# A nanobody against an ABM domain-containing protein

A phenylalanine on a helix was the landmark of this site, offering an aromatic ring for a binder to gather around. It belonged to an ABM domain-containing protein from Lacticaseibacillus, and the binder was a nanobody.

Target sequence: MTQRVQIVLGSKRFLKRFFKEYQTPLLFMKPLTKGANYGLLDVEAKVPFVAPMAYDTLAMDGSIENRGYIQLAYYHLTEDEVPVFTDQFKTLLKQRDQLQGNLALGLFVKDDKARDYLVLSQWERTLDVFASKSTPLWKPINKFMERAAKGQGYHDANYQIISPDDEDNDEKDD

Starting nanobody: QVQLVESGGGLVQAGGSLRLSCAASGSIFKIFDVGWYRQAPGKQRELVAAISRDGEKAYADSVKGRFTLSRDNAKNTVYLQMNSLKPEDTAVYYCNVGSGSHYWGQGTQVTVSS

Computed backbone of the complex, before any changes:
Amino acid sequence: MTQRVQIVLGSKRFLKRFFKEYQTPLLFMKPLTKGANYGLLDVEAKVPFVAPMAYDTLAMDGSIENRGYIQLAYYHLTEDEVPVFTDQFKTLLKQRDQLQGNLALGLFVKDDKARDYLVLSQWERTLDVFASKSTPLWKPINKFMERAAKGQGYHDANYQIISPDDEDNDEKDD
Amino acid sequence: QVQLVESGGGLVQAGGSLRLSCAASGSIFKIFDVGWYRQAPGKQRELVAAISRDGEKAYADSVKGRFTLSRDNAKNTVYLQMNSLKPEDTAVYYCNVGSGSHYWGQGTQVTVSS
């Protein structure tokens, strides 16, 4: 059962060295936005990174797999929003089997107590993310996104899970 | 609340091109992802393309390589460039925001003749 995750962002070259060094299951994340940083996702939180973004698991369903696409959605919530958001997310989580193409879905809280929350979702296809967020199932969560985004308290990043040994990945962009 | 108006449809021969526009009213358009849907007669509305607030794009397999999304947040507009059109692309095209809005406009008709 995943209790904590860690995320490190950086260049492909820098993160590839880390990936080769450790035997824990790390996921290598290529950004979908050209020019953005790559990521390593440490699903067991075992790698002793110097300054990771570290998150404790509040609720999760499914297993994070070494394939497909990941969206990391970051919410800065108010004190009053935290319990409502958490309850609404757990309700969505119980209905995860209705989200076409979803492989895993989890809610995490940053280990800094600033009310920074991470929704991690993993998908078979990039379009599945938008399709799921457009259903009534996501509407309660989307209300929090809309409020947070007006105050710069929301952002997301989208990644393809890759093998770092696939040397052709960067050359396929053009 | 965000209201969206579709335009740019028309009649075109197979192999031709059209450019659809999705124009928004509302000062917060830039915080939404936007999707293009289509509905052919007697069929369900289907999502064919989506563009994130940051310009990340995704396409259904049936249109990949032929349709191209772009967005101009200064103009509150998303564009769908449709190339190599086929008769099976004939449909009413709609845009909507990624927040599950139930507001659907009248759409814009695209008719591709063989």
């Amino acid at each position: 059962m995943t209790q904590r995750v860690q995320i490190v962002l950086g260049s492909k070259r820098f993160l590839k060295r880390f990936f080769k060094e450790y035997q824990t299951p790390l996921l290598f994340m290529k950004p979908l936005t050209k020019g953005a940083n790559y990521g390593l996702l440490d699903v067991e939180a075992k790698v002793p990174f110097v300054a990771p973004m570290a998150y404790d698991t509040l609720a999760m369903d499914g297993s994070i797999e070494n394939r497909g696409y990941i969206q990391l959605a970051y919410y800065h919530l108010t004190e009053d929003e935290v319990p409502v958001f958490t309850d609404q997310f757990k309700t969505l989580l119980k209905q995860r089997d209705q989200l076409q193409g979803n492989l895993a879905l989890g809610l995490f809280v940053k280990d800094d107590k600033a009310r920074d929350y991470l929704v991690l979702s993993q998908w078979e296809r990039t379009l599945d993310v938008f399709a799921s967020k457009s259903t009534p199932l996501w509407k309660p969560i989307n209300k929090f996104m809309e409020r947070a985004a007006k105050g710069q308290g929301y952002h997301d990043a989208n990644y393809q899970i890759i093998s770092p040994d696939d040397e052709d990945n960067d050359e396929k962009d053009d | 609340q965000v209201q969206l108006v579709e335009s740019g449809g028309g009649l075109v021969q197979a192999g031709g091109s059209l450019r659809l526009s999705c124009a928004a009213s509302g000062s917060i358009f830039k915080i939404f992802d936007v999707g293009w849907y289509r509905q052919a007669p007697g069929k369900q509305r289907e999502l064919v393309a989506a563009i994130s607030r940051d310009g990340e794009k995704a396409y259904a397999d049936s249109v990949k390589g032929r349709f191209t999304l772009s967005r101009d947040n200064a103009k509150n507009t998303v564009y769908l460039q449709m190339n190599s059109l086929k008769p099976e692309d004939t449909a009413v095209y709609y845009c909507n925001v990624g927040s599950g809005s139930h507001y659907w406009g009248q759409g814009t008709q695209v008719t591709v003749s063989s």

Numbering ran sequentially along each chain rather than following an antibody scheme. Every structure and outcome here was predicted by computer and assessed at the interface, not measured.

That phenylalanine, target F130, began against the nanobody's D33, Y37, L47 and A50. CDR1 lay along the target helix carrying E146, while CDR2 reached the strand from Y154 to N158. Each step made two edits to the template, the best design up to that point.

## CDR2 and the target strand

Step 1 combined R53F in CDR2 with G100N in CDR3. R53 had rested against target Y154, and G100 had only grazed target K133, S134 and N142. The variant came out far behind in the prediction and was dropped. It could not be placed on the target with confidence, so no new contacts were available to explain why.

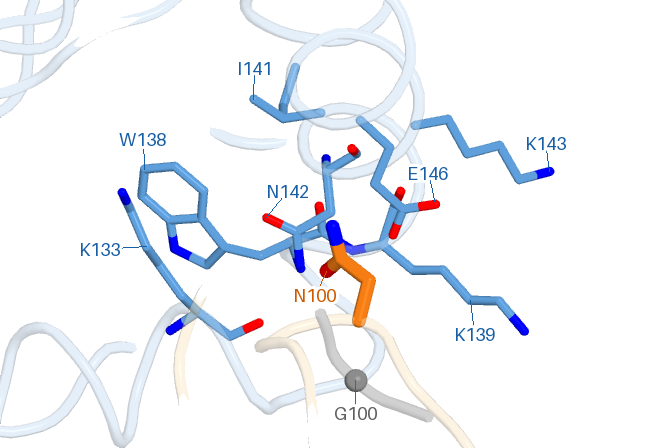
G100N is shown near target K139, N142 and E146, with the variant laid onto the earlier pose, the old residue gray, the new orange and the target blue. The close-ups each come from a single predicted structure, whose polar contacts are dashed; only those that persist from model to model count as bonds in the text.

Step 2 made I28N in CDR1, which lay against target K150, and D54R in CDR2, where the aspartate sat close to target D156. This pair came out ahead in the prediction and became the template. N28 still met K150, and R54 hydrogen-bonded to the backbone of D156. Binder S52 and A58 settled onto target F130 as Y37 left it. Removing the repulsion between neighboring acids plausibly helped, though I28N may have contributed.

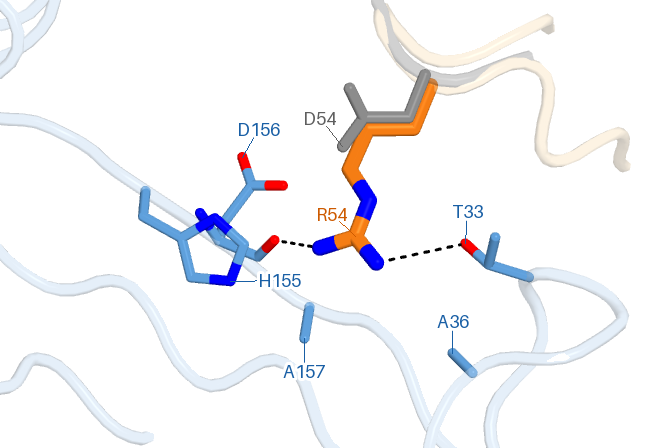
D54R is shown with target H155, D156 and A157.

In step 3 came E56Q in CDR2 and S99K in CDR3. E56 had touched target L32 and hydrogen-bonded to target T33 and N158, while S99 had hydrogen-bonded to target E146 and, through its backbone, to N142. The prediction put the variant behind the template. Q56 kept L32 and N158 but lost T33, and K99 only brushed the helix. An amide may accept these hydrogen bonds less well than a carboxylate, and lysine may have been too long to nestle by N142.

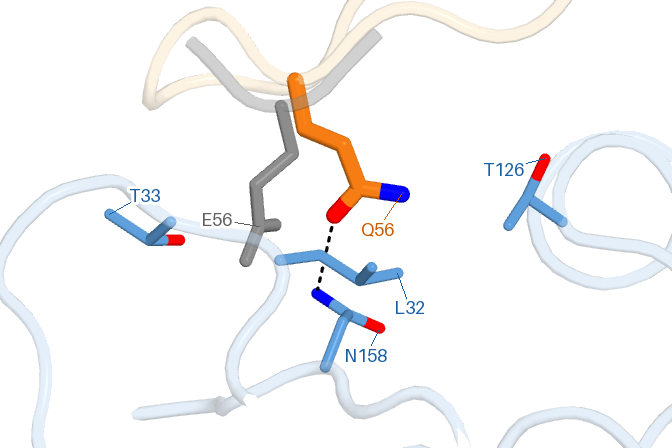
E56Q is shown with target L32, T33 and N158.

Step 4 tried Y59H in CDR2 and S101Q in CDR3, whose original residues had just skimmed target L127 and S134, respectively. The two designs came out about level, and the template stayed. H59 remained marginal and Q101 found no lasting partner, suggesting that both positions lay at the fringe.

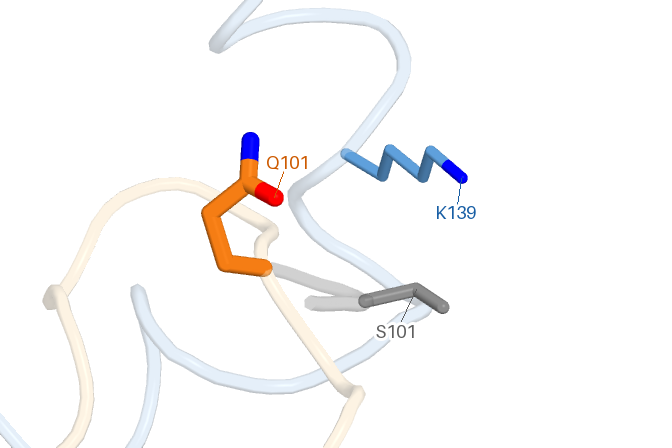
S101Q is shown with target K139.

Step 5 paired R53F with K57Y in CDR2. R53 lay against target Y154, whereas K57 scarcely reached target T126. The variant fell behind in the prediction. Y57 stayed peripheral, F53 held no stable contact, and binder I31 lost target A149. Two aromatic rings can stack, but arginine's reach and its charged, flat tip probably suited Y154 better.

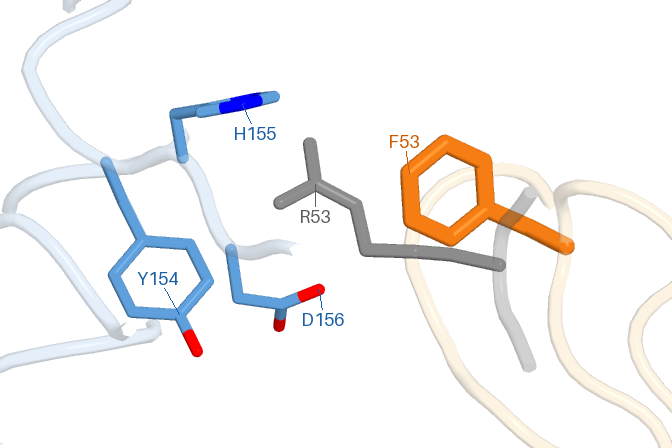
R53F is shown with target Y154, H155 and D156.

## Contacts at target F130, N142 and N158

Step 6 introduced D33E in CDR1, where the aspartate leaned on target F130, and S99A, where the serine bonded to target N142 and E146. These edits came out behind and were set aside. E33 still touched F130, and A99 touched N142 without either hydrogen bond. The missing hydroxyl could have mattered, as could the longer acid.

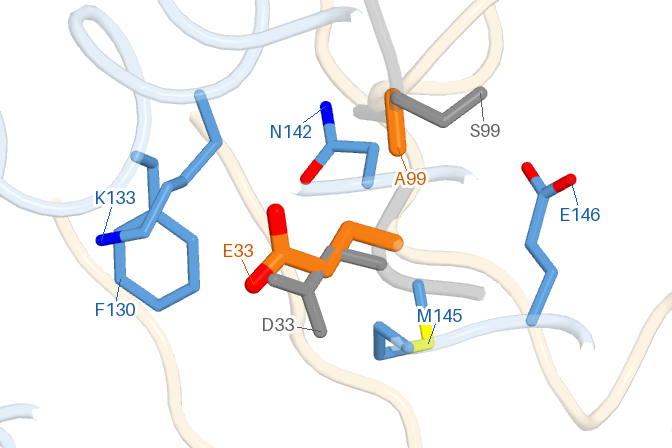
S99A and D33E are shown with target F130, N142 and E146.

Step 7 again used D33E at the F130 contact, now with S99T in place of the serine bonded to target N142 and E146. Here the prediction left the variant far behind. T99 kept the backbone bond to N142, but E33 came near the like charge of target D156. Binder F32 also lost target E146, and R53 lost target Y154. Threonine thus fared worse than alanine alongside E33, perhaps because this combination shifted the loops.

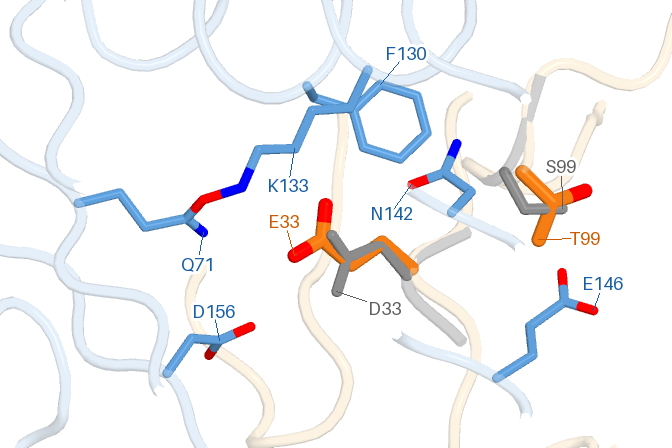
S99T and D33E are shown with target F130, N142, E146 and D156.

Step 8 joined the same S99T with E56D, shortening the acid that met target L32, T33 and N158. Out of this came a design that was ahead in the prediction, and it took over as template. D56 hydrogen-bonded to both the backbone and side chains of T33 and N158. T99 held N142, and R53 gained a bond to the backbone of target Y154, although binder D33 now lay near target D156. The shorter acid probably fitted its polar niche more closely. The edits were not separated, but the contrast with step 7 showed how much the outcome with T99 depended on its company.

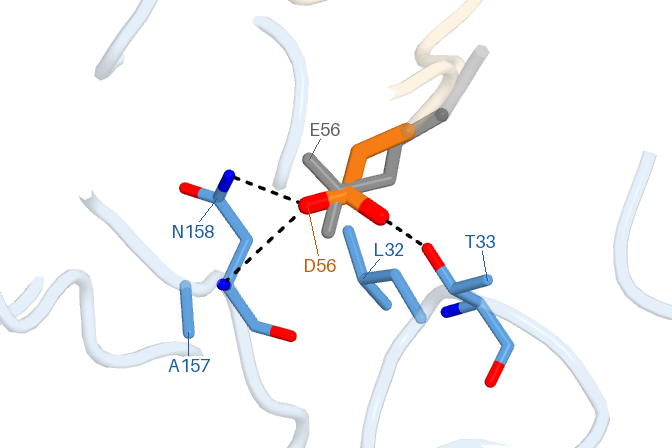
E56D is shown with target L32, T33, A157 and N158.

## CDR1, CDR3 and the E146 helix

Step 9 made F32Y in CDR1, at a ring lying against target E146, and G100S, at a glycine with only slight contact with target K133 and S134. The result was roughly even, so neither edit was kept. Y32 added target M145, while S100 touched target K143 and hydrogen-bonded to K139 and E146. However, R53 lost its bond to target Y154, and T99 sat less snugly on N142. The gains and losses may have cancelled.

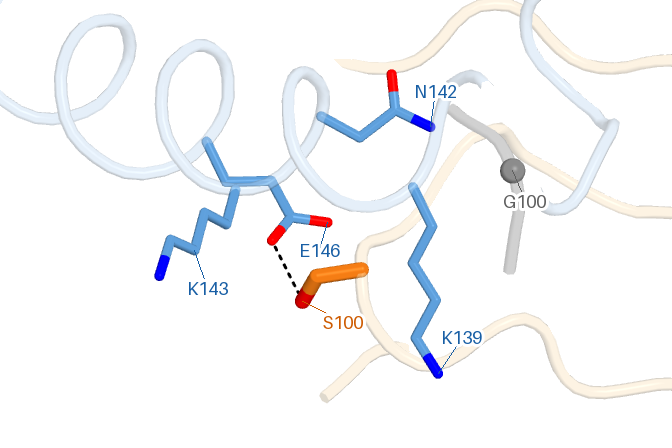
G100S is shown with target K139, K143 and E146, with the old binder laid onto the new pose.

In step 10, I31A trimmed a CDR1 side chain resting on target E146 and A149, and T99S restored serine beside target N142. The prediction placed this pair behind. S99 matched the threonine's contacts, but A31 had no steady partner and R53 came away from target Y154. Alanine was probably too small to cover the helix surface.

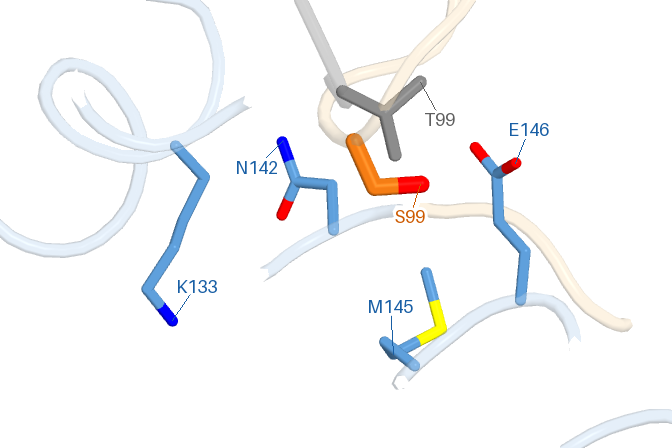
T99S is shown with target K133, N142, M145 and E146.

Step 11 tested I31T at the same E146 and A149 contact, together with G100V, where glycine had hardly engaged the target. The variant came out far behind. T31 kept only A149, and V100 pressed against E146. R53 exchanged its backbone bond to target Y154 for a salt bridge with D156. Threonine offered less nonpolar surface, and a branched valine may have strained the loop or crowded the acid.

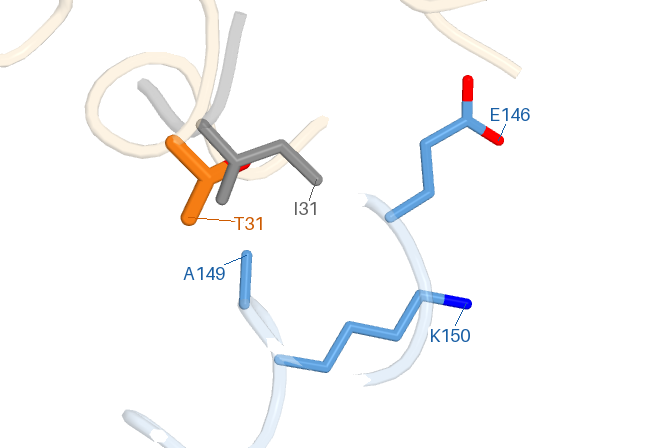
I31T is shown with target E146, A149 and K150.

Step 12 again replaced the helix-facing isoleucine through I31T and added R54K; in this template, R54 only grazed target H155 and D156. This design, too, trailed in the prediction. K54 hydrogen-bonded to the backbone of D156, but T31 lost steady contact and binder F32 slipped off target E146. Since the positive charge was conserved, a loosened CDR1 seemed the likelier cause.

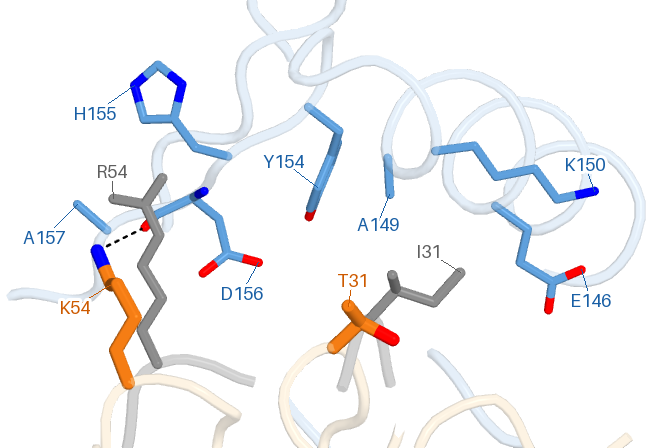
R54K and I31T are shown with target E146, A149, H155 and D156.

## Around target F130 and K133

Step 13 brought D33N, at the aspartate touching target F130 near D156, and T99L, at the threonine bonded to target N142. The computed outcome left it far behind the template. N33 kept F130 without the like-charge pairing, while L99 lay against target K133 and N142 but lost the backbone bond. As with lysine earlier, a large side chain may have displaced the loop, though D33N could share the blame.

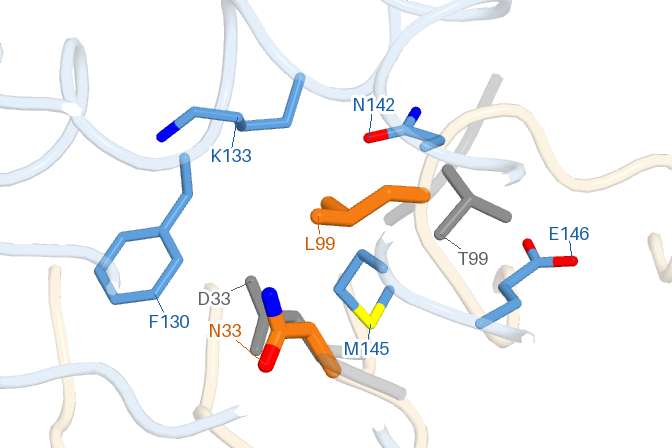
T99L and D33N are shown with target F130, K133 and N142.

Step 14 changed a CDR2 contact with target F130 through S52N and revisited G100S at the lightly engaged glycine. The pair came out behind. N52 stayed on F130, S100 repeated its earlier bonds, and R54 formed a salt bridge with target D156, but D56 lost a hydrogen bond to target N158. Because G100S had appeared in a level result before, the bulkier asparagine was the more likely suspect.

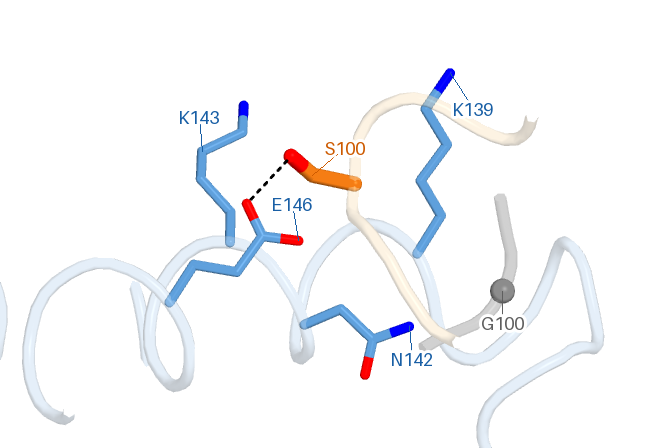
G100S is shown with target K139, N142, K143 and E146, with the old binder laid onto the new pose.

Step 15 combined F32Y, at the ring against target E146, with G98I in CDR3, where glycine only brushed target K133, S134 and N142. The prediction put this variant ahead, and both edits were kept. Y32 stayed on E146, I98 fitted against target F130, K133 and S134, and I31 gained target K150. Isoleucine plausibly filled empty space beside the aromatic ring, although its effect was not isolated from F32Y.

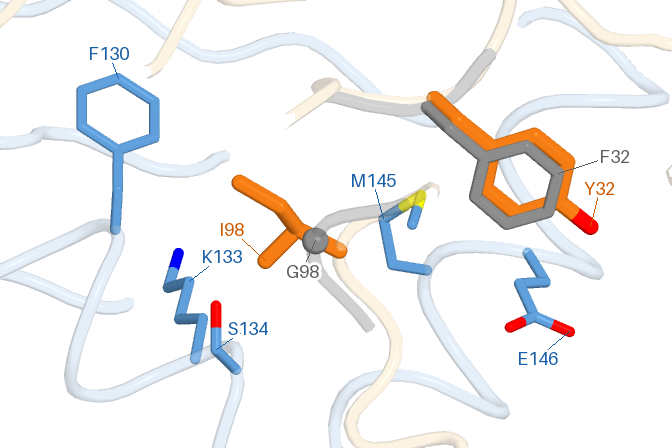
G98I and F32Y are shown with target F130, K133, S134 and E146.

## The whole interface

The design from step 15 was the best overall, carrying I28N, F32Y, D54R, E56D, G98I and S99T. It came out far ahead of the start, with a confidently predicted interface. Its framework also took part, with Y37 hydrogen-bonded to target S134 and D61 in a salt bridge with target R125.

Final nanobody: QVQLVESGGGLVQAGGSLRLSCAASGSNFKIYDVGWYRQAPGKQRELVAAISRRGDKAYADSVKGRFTLSRDNAKNTVYLQMNSLKPEDTAVYYCNVITGSHYWGQGTQVTVSS

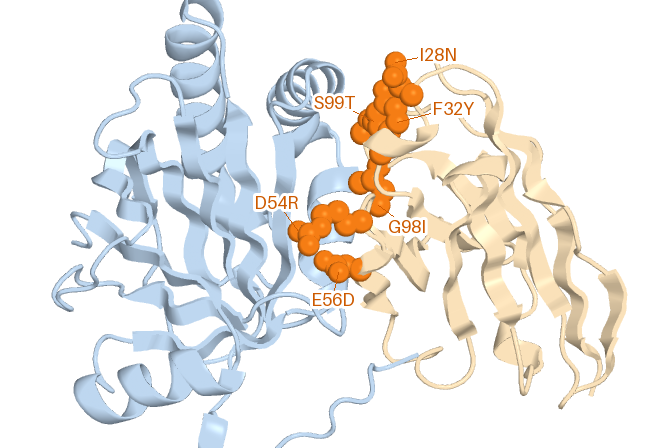
The final complex is shown with the target pale blue, the binder pale orange and the side chains that differ from the start as orange spheres.

## What the target wants from a binder

The predictions favored enclosing target F130 with nonpolar L47 and I98 and compact D33, A50, S52 and A58. Along the helix from target E146 to K150, they favored isoleucine at binder position 31 and an aromatic ring at 32. A small serine or threonine at 99 allowed a backbone bond to target N142.

On the strand side, they favored arginine at binder position 53 for target Y154, arginine rather than an acid at 54 beside target D156, and a short acid at 56 for target T33 and N158.

Because edits came in pairs, the cautions were also inferences. The predictions argued against shrinking binder residue 31, altering D33, enlarging 52, placing phenylalanine at 53 or glutamine at 56, and putting long side chains at 99 or asparagine or valine at 100. Added hydrogen bonds did not reliably help when established contacts slipped elsewhere.